Biochemist: The target is a rhodanese-like domain-containing protein from Eubacteriales, possibly just one domain of it.

Target sequence: MGLCLISAKEIETYRRRWNAYLIDLRDPEDYRQWHIPGARNVPVEELEAFMEHASKERLLIFYCQHGNASVQEGCRYVKRGFRICSVAGGMDAYQF

Starting minibinder: HKRKFRLMALVLLPNKDNGELFYVLYVEVEEGDNVFVLRIDVYKDGSIKVELVYRESDIKYSEEELQEIAKEAVKEVKKELKQ

Predicted complex (target, then binder):
Amino acid sequence: MGLCLISAKEIETYRRRWNAYLIDLRDPEDYRQWHIPGARNVPVEELEAFMEHASKERLLIFYCQHGNASVQEGCRYVKRGFRICSVAGGMDAYQF
Amino acid sequence: HKRKFRLMALVLLPNKDNGELFYVLYVEVEEGDNVFVLRIDVYKDGSIKVELVYRESDIKYSEEELQEIAKEAVKEVKKELKQ
């Protein structure tokens, strides 16, 4: 399986080193309350439409609140040829 | 006997709202041609909670079966980490 799992503290390094695009899969209310700087909100139910126009050349970093949705969706889209890292433990593991 | 486990991530959660949660594992499991991913929450009292977060095929496991697989995965991961 080609999915990469990263820790929350690795997010910034991955963004800088590989010019990754950070995607917050949570509901808009959670995103507006607080989100990792630079993240775009693409809730899971909107993800398919977003991915139809996303580049397969740019690394995407998926995160959610607990980590599960990002791992599930990460596995799903990696099989379709996208380059994805998912944040293990999600926002629960994020230290500000 | 034929299950292979690969630790994808071990997470220590700092959030106190998790109660007595000790750590979380994401484990890839291979069983024959089937590949699936488990999230396993391990608690300080030794209990576990398991969730099937991804599967490549339409495999149906009962809750009891997933618990047994998760217990085996934790045991195997502990062996690997002890080295």

The structures and binding effects we discuss all come from computational prediction, with none measured at the bench. What does F36A/A70G/K82S do to the binder?

Structural biologist: Predicted binding is stronger, so this mutant becomes the parent sequence, the one we edit and compare against. Position 36 is on the binder's third strand, and 70 and 82 are in its helix. None touches the target steadily before or after, so contacts don't explain the gain.

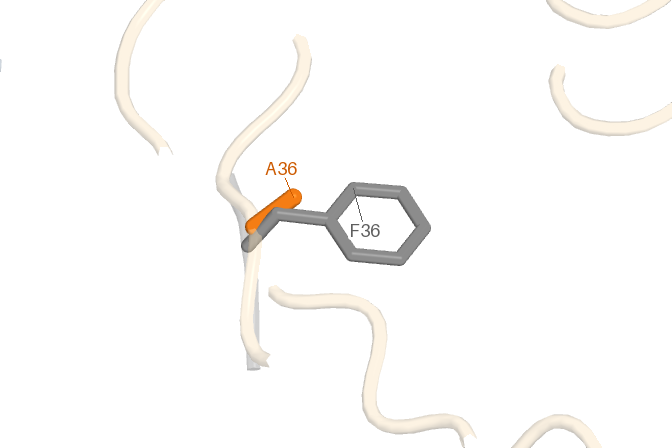
The F36A site, with no target residue near enough to draw; close-ups show old side chains in gray, new ones in orange and target residues in blue. Only one of the repeated predictions is pictured each time, with dashes for its possible hydrogen bonds; the description keeps to bonds found in a majority of the models.

Biochemist: What about M8I/V11A/L13I, on the first strand?

Structural biologist: It ranks far lower, and the parent stays. Binder position 8 still rests on target L5, and 13 on target D92 and A93. Shortening V11 keeps target A88 but gives up G89, while binder P14 picks up target F96. Alanine may cover that patch too thinly, or the branched isoleucines may fit poorly; the edits aren't separated.

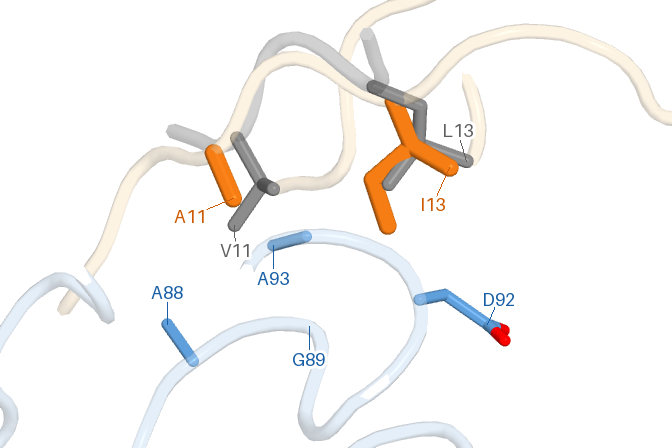
L13I and V11A beside target A88, G89, D92 and A93.

Biochemist: How does Y26E/E28V/V35F fare?

Structural biologist: By the model, it is far less likely to bind, and it has no reliable placement on the target. In the parent, Y26 on the second strand lies against target L5, V71 and A88, and hydrogen-bonds to N68 and the H66 backbone. Glutamate would replace that ring with a charge among nonpolar groups. That seems the likeliest cause, since binder E28 and V35 have no lasting contacts to lose.

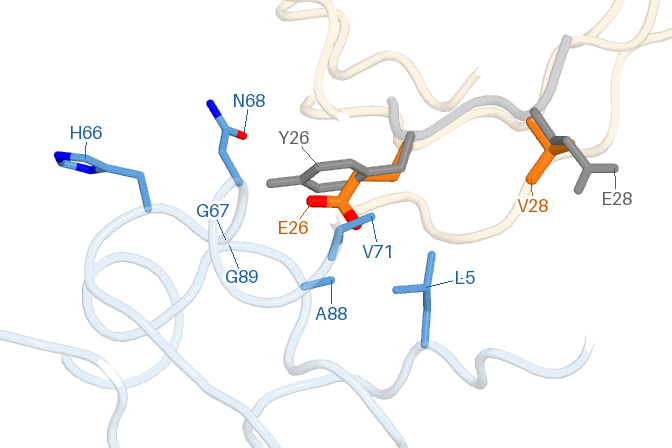
Y26E and E28V, with target residues including L5, H66, N68, V71 and A88.

Biochemist: And A9V/Y26N/E51H?

Structural biologist: The predicted effect is strongly negative, again with no trustworthy complex. Binder A9 sits against target L5, where valine might crowd it. Asparagine at 26 can form hydrogen bonds but lacks tyrosine's reach and broad face. E51, on the fourth strand, hydrogen-bonds to target N68, which histidine may not manage. Any of these could contribute.

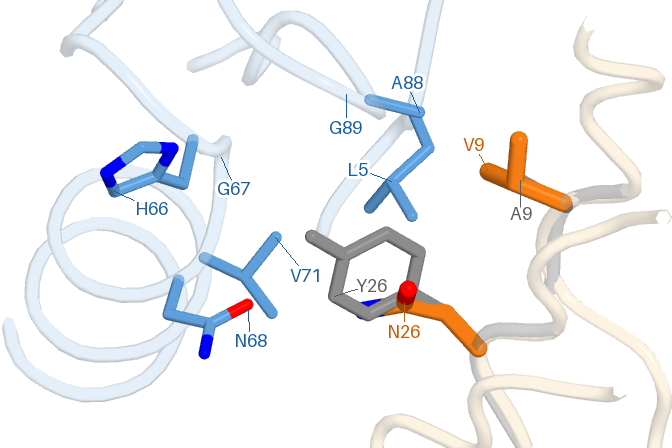
Y26N and A9V overlaid on the parent's pose, near target L5, N68, V71 and A88.

Biochemist: What happens with E28L/V35R?

Structural biologist: The modelled interaction gets weaker. These binder positions, on the second and third strands, go from having no stable contact to resting against target M1. A chain terminus is often mobile, so touching it may offer little in return for changing the binder's sheet.

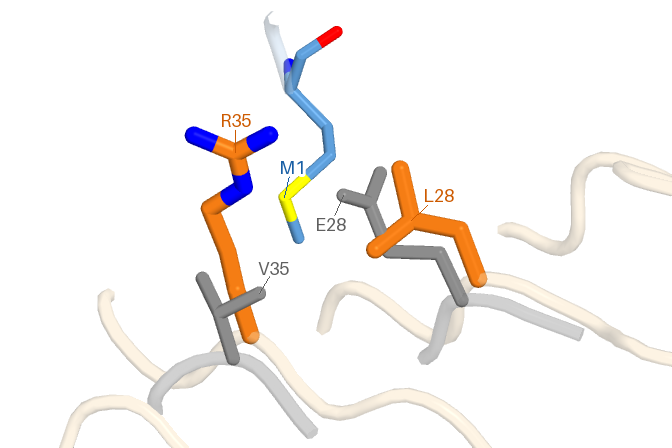
E28L and V35R next to target M1.

Biochemist: What do you see for Y26W/Y54M?

Structural biologist: Predicted binding is much weaker, and the binder's position becomes uncertain. Tryptophan keeps an aromatic ring at 26 but is bulkier and lacks the hydroxyl. Methionine removes the fourth-strand ring that lies on target C75 and R76. Two contact sites change together, so I can't blame either alone.

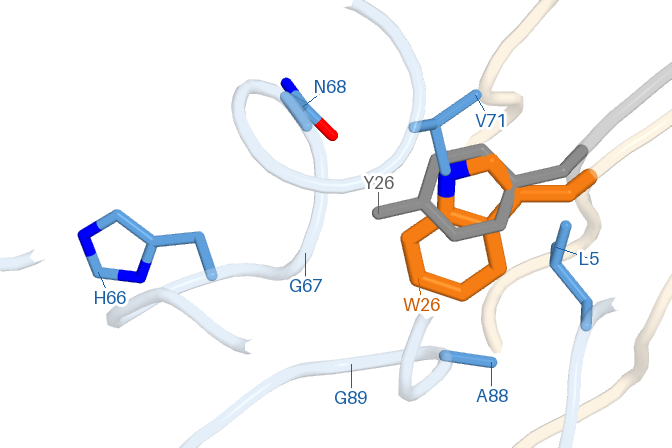
Y26W among target L5, H66, G67, N68, V71, A88 and G89.

Biochemist: How about Y26R/R39E/V53L?

Structural biologist: This mutant ranks far lower and yields no convincing bound arrangement. Binder R39, on the third strand, hydrogen-bonds to target N68 and the H66 backbone. Glutamate is shorter and cannot donate a hydrogen bond to a backbone carbonyl. Meanwhile arginine brings charge to the largely nonpolar site at 26, and leucine adds bulk where binder V53 meets target N68, V71 and Q72. Each is a plausible cost.

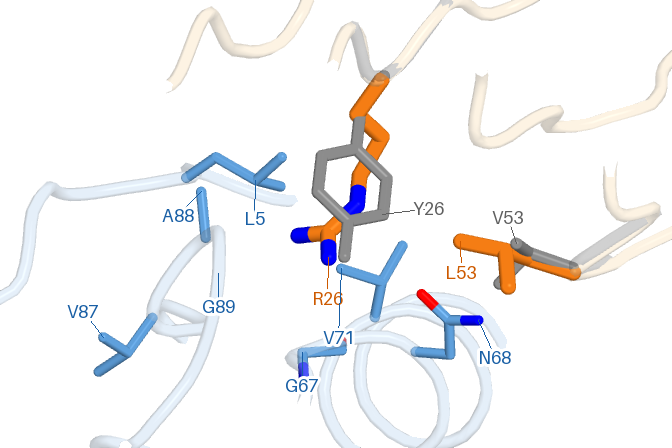
Y26R and V53L superimposed on the parent's pose, with target L5, N68, V71 and A88 among those drawn.

Biochemist: What comes of V53E/E56W?

Structural biologist: The modelled interaction gets much weaker, with no dependable docking. A charged group replaces the small nonpolar V53 against the target helix, and binder loop residue E56 gives up the carboxylate that forms a salt bridge with target K79. I suspect both matter, though they aren't separated here.

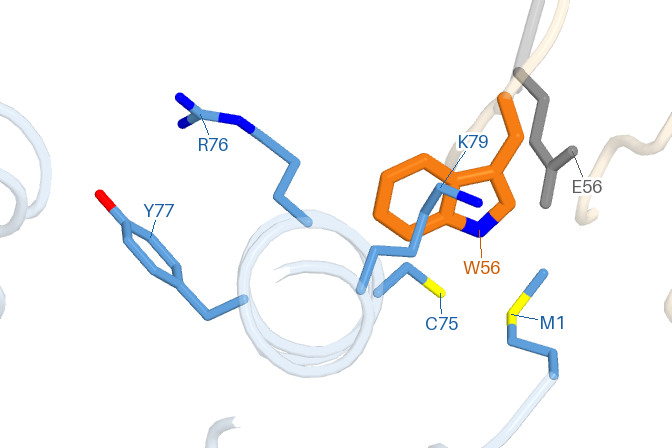
E56W laid onto the parent's pose, near target C75, R76 and K79.

Biochemist: And L13I/V37I?

Structural biologist: It is more likely to bind, by the model, and becomes the parent sequence. Binder V37, on the third strand, only grazes target V71 and C75, whereas the slightly larger isoleucine settles against V71 and M1. I13 keeps target D92 and A93 and adds G89, although binder Y54 loses target R76. Fuller nonpolar packing is a reasonable explanation, but neither edit can take sole credit.

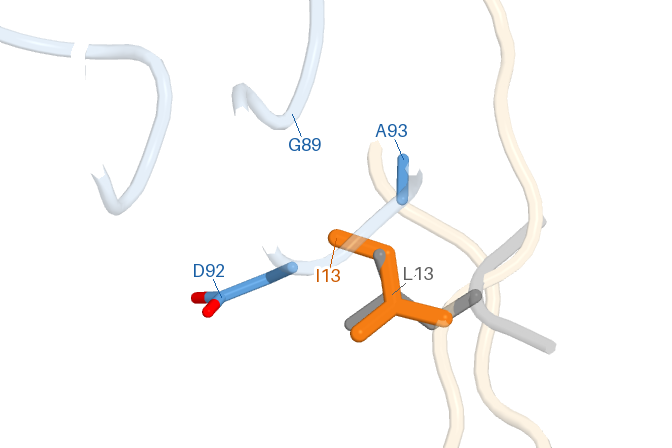
L13I against target G89, D92 and A93.

Biochemist: From there, what does K16R/I37L do?

Structural biologist: Predicted binding is far weaker, so we keep the parent. Leucine at binder position 37 retains target M1 but loses V71. In a binder loop, K16 brushes target H66 and D92, while arginine makes no consistent contact. Both swaps preserve chemical character, which suggests that shape matters at one or both sites.

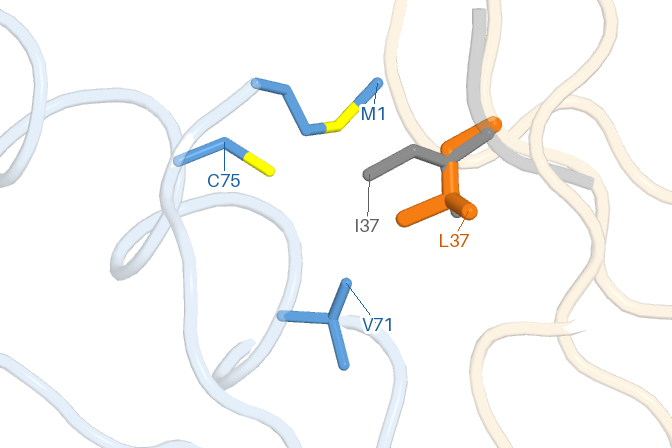
I37L with target M1, V71 and C75.

Biochemist: What is the result for I13L/K60E/E63D?

Structural biologist: The predicted effect is positive, and this is the new parent sequence. Restoring binder L13 drops target G89 but keeps D92 and A93, and binder L21, on the second strand, now meets target F96. Loop position 60 and helix position 63 stay clear of the target. The F96 contact may help, but isoleucine and leucine at 13 each appear in an improved mutant, so neither is clearly preferable.

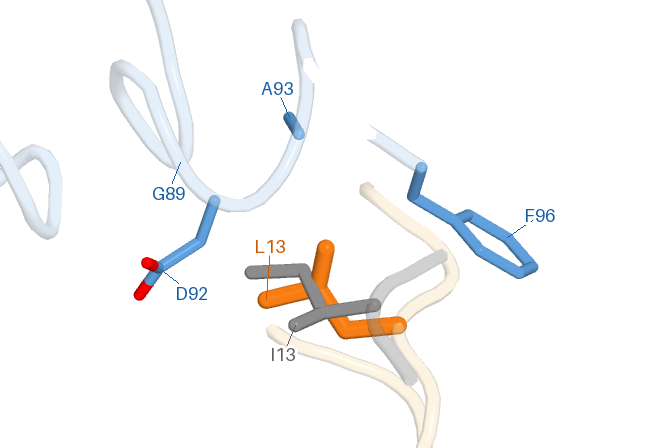
I13L beside target G89, D92, A93 and F96.

Biochemist: How does N15S/N18T/K44P compare?

Structural biologist: It ranks about the same, and isn't carried forward. Binder position 15 is on the first strand, and 18 and 44 are in loops. Neither the old nor the new side chains hold on to the target, which fits the lack of change.

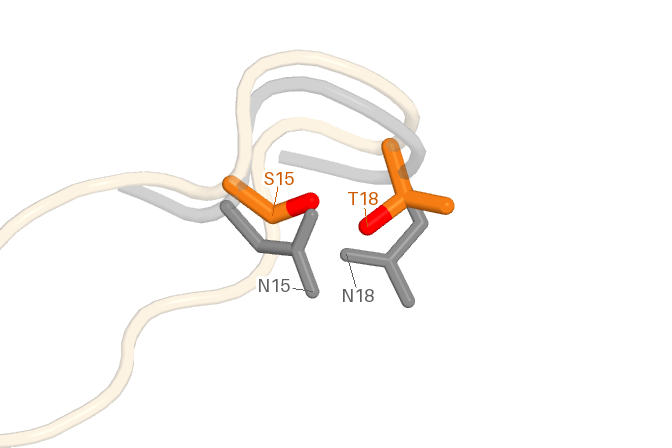
N15S and N18T, with no target residue close enough to show.

Biochemist: And N15S/K44P by themselves?

Structural biologist: Predicted binding is essentially unchanged, so the parent stands. Both positions remain off the interface. Proline restricts the backbone, but the binder's loop at 44 appears to accommodate it.

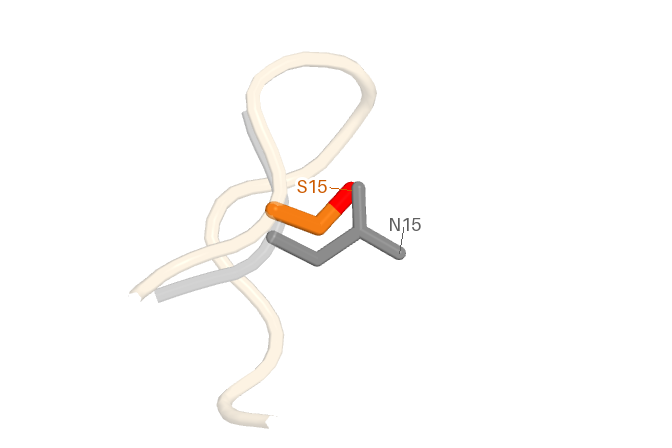
The N15S site, with no target residue within drawing range.

Biochemist: What about R6M/V35F/Y54F?

Structural biologist: The model makes it much less likely to bind. Binder R6, on the first strand, and V35 lose their faint contacts with target M1. F54 still lies on target C75 without the hydroxyl. Elsewhere, binder P14 and L21 both let go of target F96. That may reflect a shift of the whole sheet, though I can't say which edit causes it.

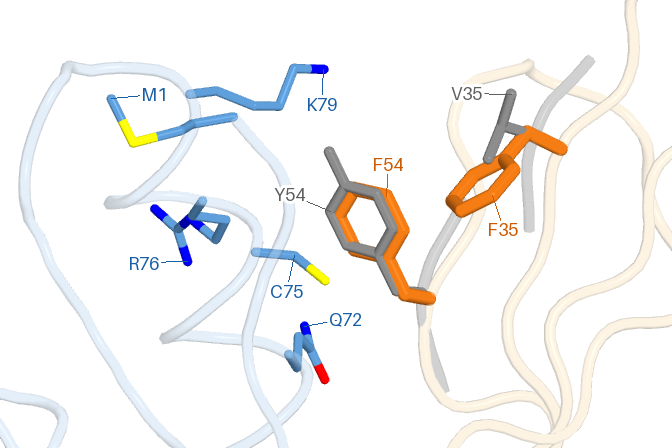
Y54F and V35F, with target M1, Q72, C75, R76 and K79.

Biochemist: Where does N18T/Y26W/I37V land?

Structural biologist: The predicted effect is roughly neutral, and the parent is retained. Binder W26 loses target V71 and the hydrogen bonds to H66 and N68, but keeps L5 and A88 and spreads onto G67 and G89. V37 only skims target V71 and C75, and T18 makes no steady contact. The wider ring may compensate for the lost bonds. So tryptophan can be tolerated, and the drop with Y26W/Y54M may owe more to Y54M or to that earlier background.

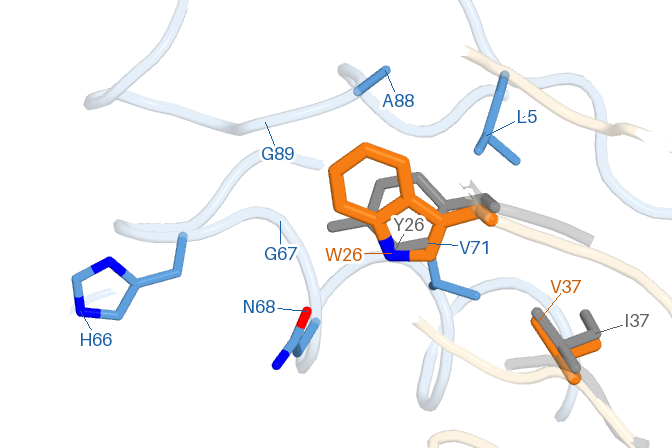
Y26W and I37V, with target residues including L5, G67, V71, A88 and G89.

Biochemist: What does N18T/K44P give?

Structural biologist: The modelled interaction stays about level, and we keep the parent. Neither binder loop position engages the target before or after, in keeping with the other neutral combinations at 15, 18 and 44.

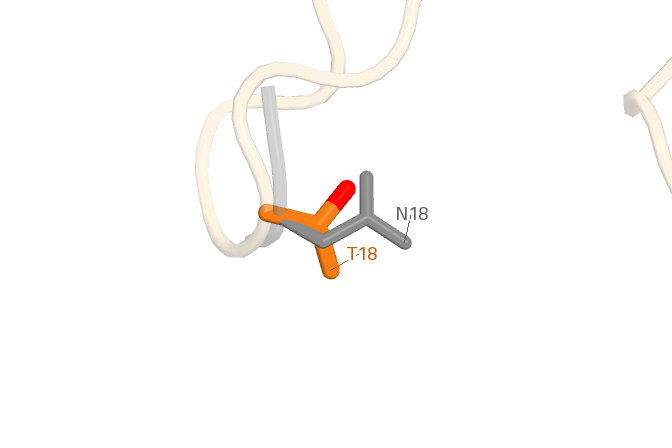
The N18T site, with no target residue nearby to draw.

Biochemist: And L12A/P14E/Y26F?

Structural biologist: It ranks lower. Binder F26 keeps target L5, V71 and A88 and adds G67, but without a hydroxyl it forms neither hydrogen bond. On the first strand, L12's light touch and P14's packing on target F96 both disappear, as does binder L21's contact there. Since the tryptophan mutant loses the same hydrogen bonds without a net cost, I suspect uncovering F96 contributes.

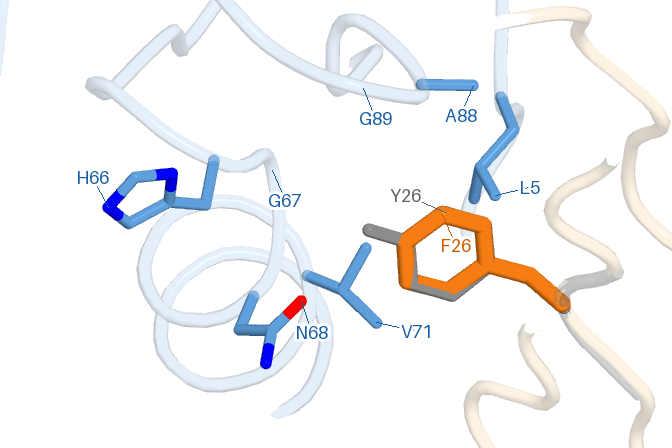
Y26F near target L5, H66, G67, N68, V71 and A88.

Biochemist: What happens with E28Q/Q67L/K71E?

Structural biologist: Predicted binding is much weaker. Binder position 28 just brushes target M1 either way, and positions 67 and 71, in the binder's helix, have no stable target contact. Binder P14 and L21 again lose target F96, so the effect may be indirect, but the edited residues' own contacts don't account for it.

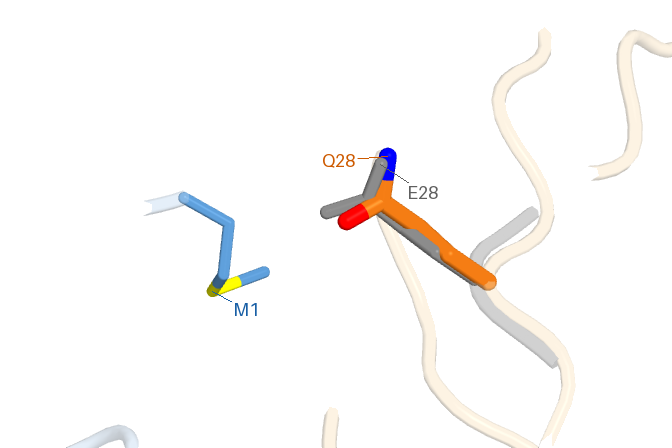
E28Q beside target M1.

Biochemist: Which sequence is best overall?

Structural biologist: The parent sequence reached with I13L/K60E/E63D. Relative to the start it carries F36A/V37I/K60E/E63D/A70G/K82S, ranks far higher and has a confidently predicted interface.

Final sequence: HKRKFRLMALVLLPNKDNGELFYVLYVEVEEGDNVAILRIDVYKDGSIKVELVYRESDIEYSDEELQEIGKEAVKEVKKELSQ

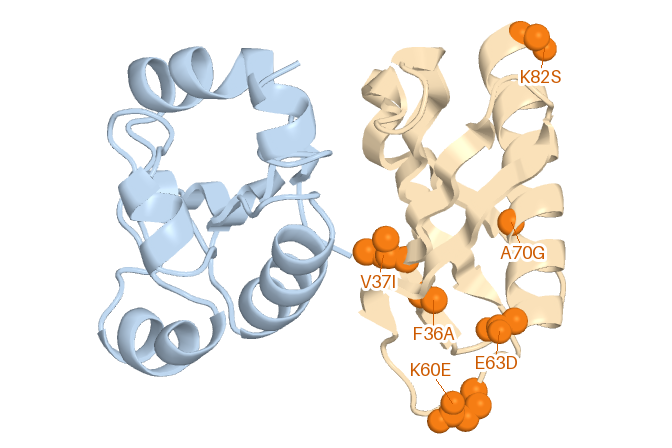
The final complex, with the target in pale blue, the binder in pale orange and side chains that differ from the start as orange spheres.

Biochemist: What does this target want from a binder?

Structural biologist: The predictions favor a sheet with an aromatic residue at 26, covering target L5 and A88. Tyrosine there also reaches V71 and joins binder R39 in hydrogen bonding to N68 and the H66 backbone, while binder E51 bonds to N68 too.

Around that center they favor closely fitting side chains: binder M8 and A9 on target L5, V11 on A88, leucine or isoleucine at 13 on D92 and A93, I37 and V53 on V71, and Y54 on C75. Binder P14 and L21 cover target F96, and binder K16 and E56 form salt bridges with target D92 and K79.

They disfavor mutants with charged or small polar residues at 26, acids at 39 or 53, leucine at 37, or large side chains at 35, as well as those that uncover F96. Touching target M1 is not enough for a predicted gain, and binder positions 15, 18 and 44 look tolerant. Because the edits come in groups, these preferences for single positions remain inferences.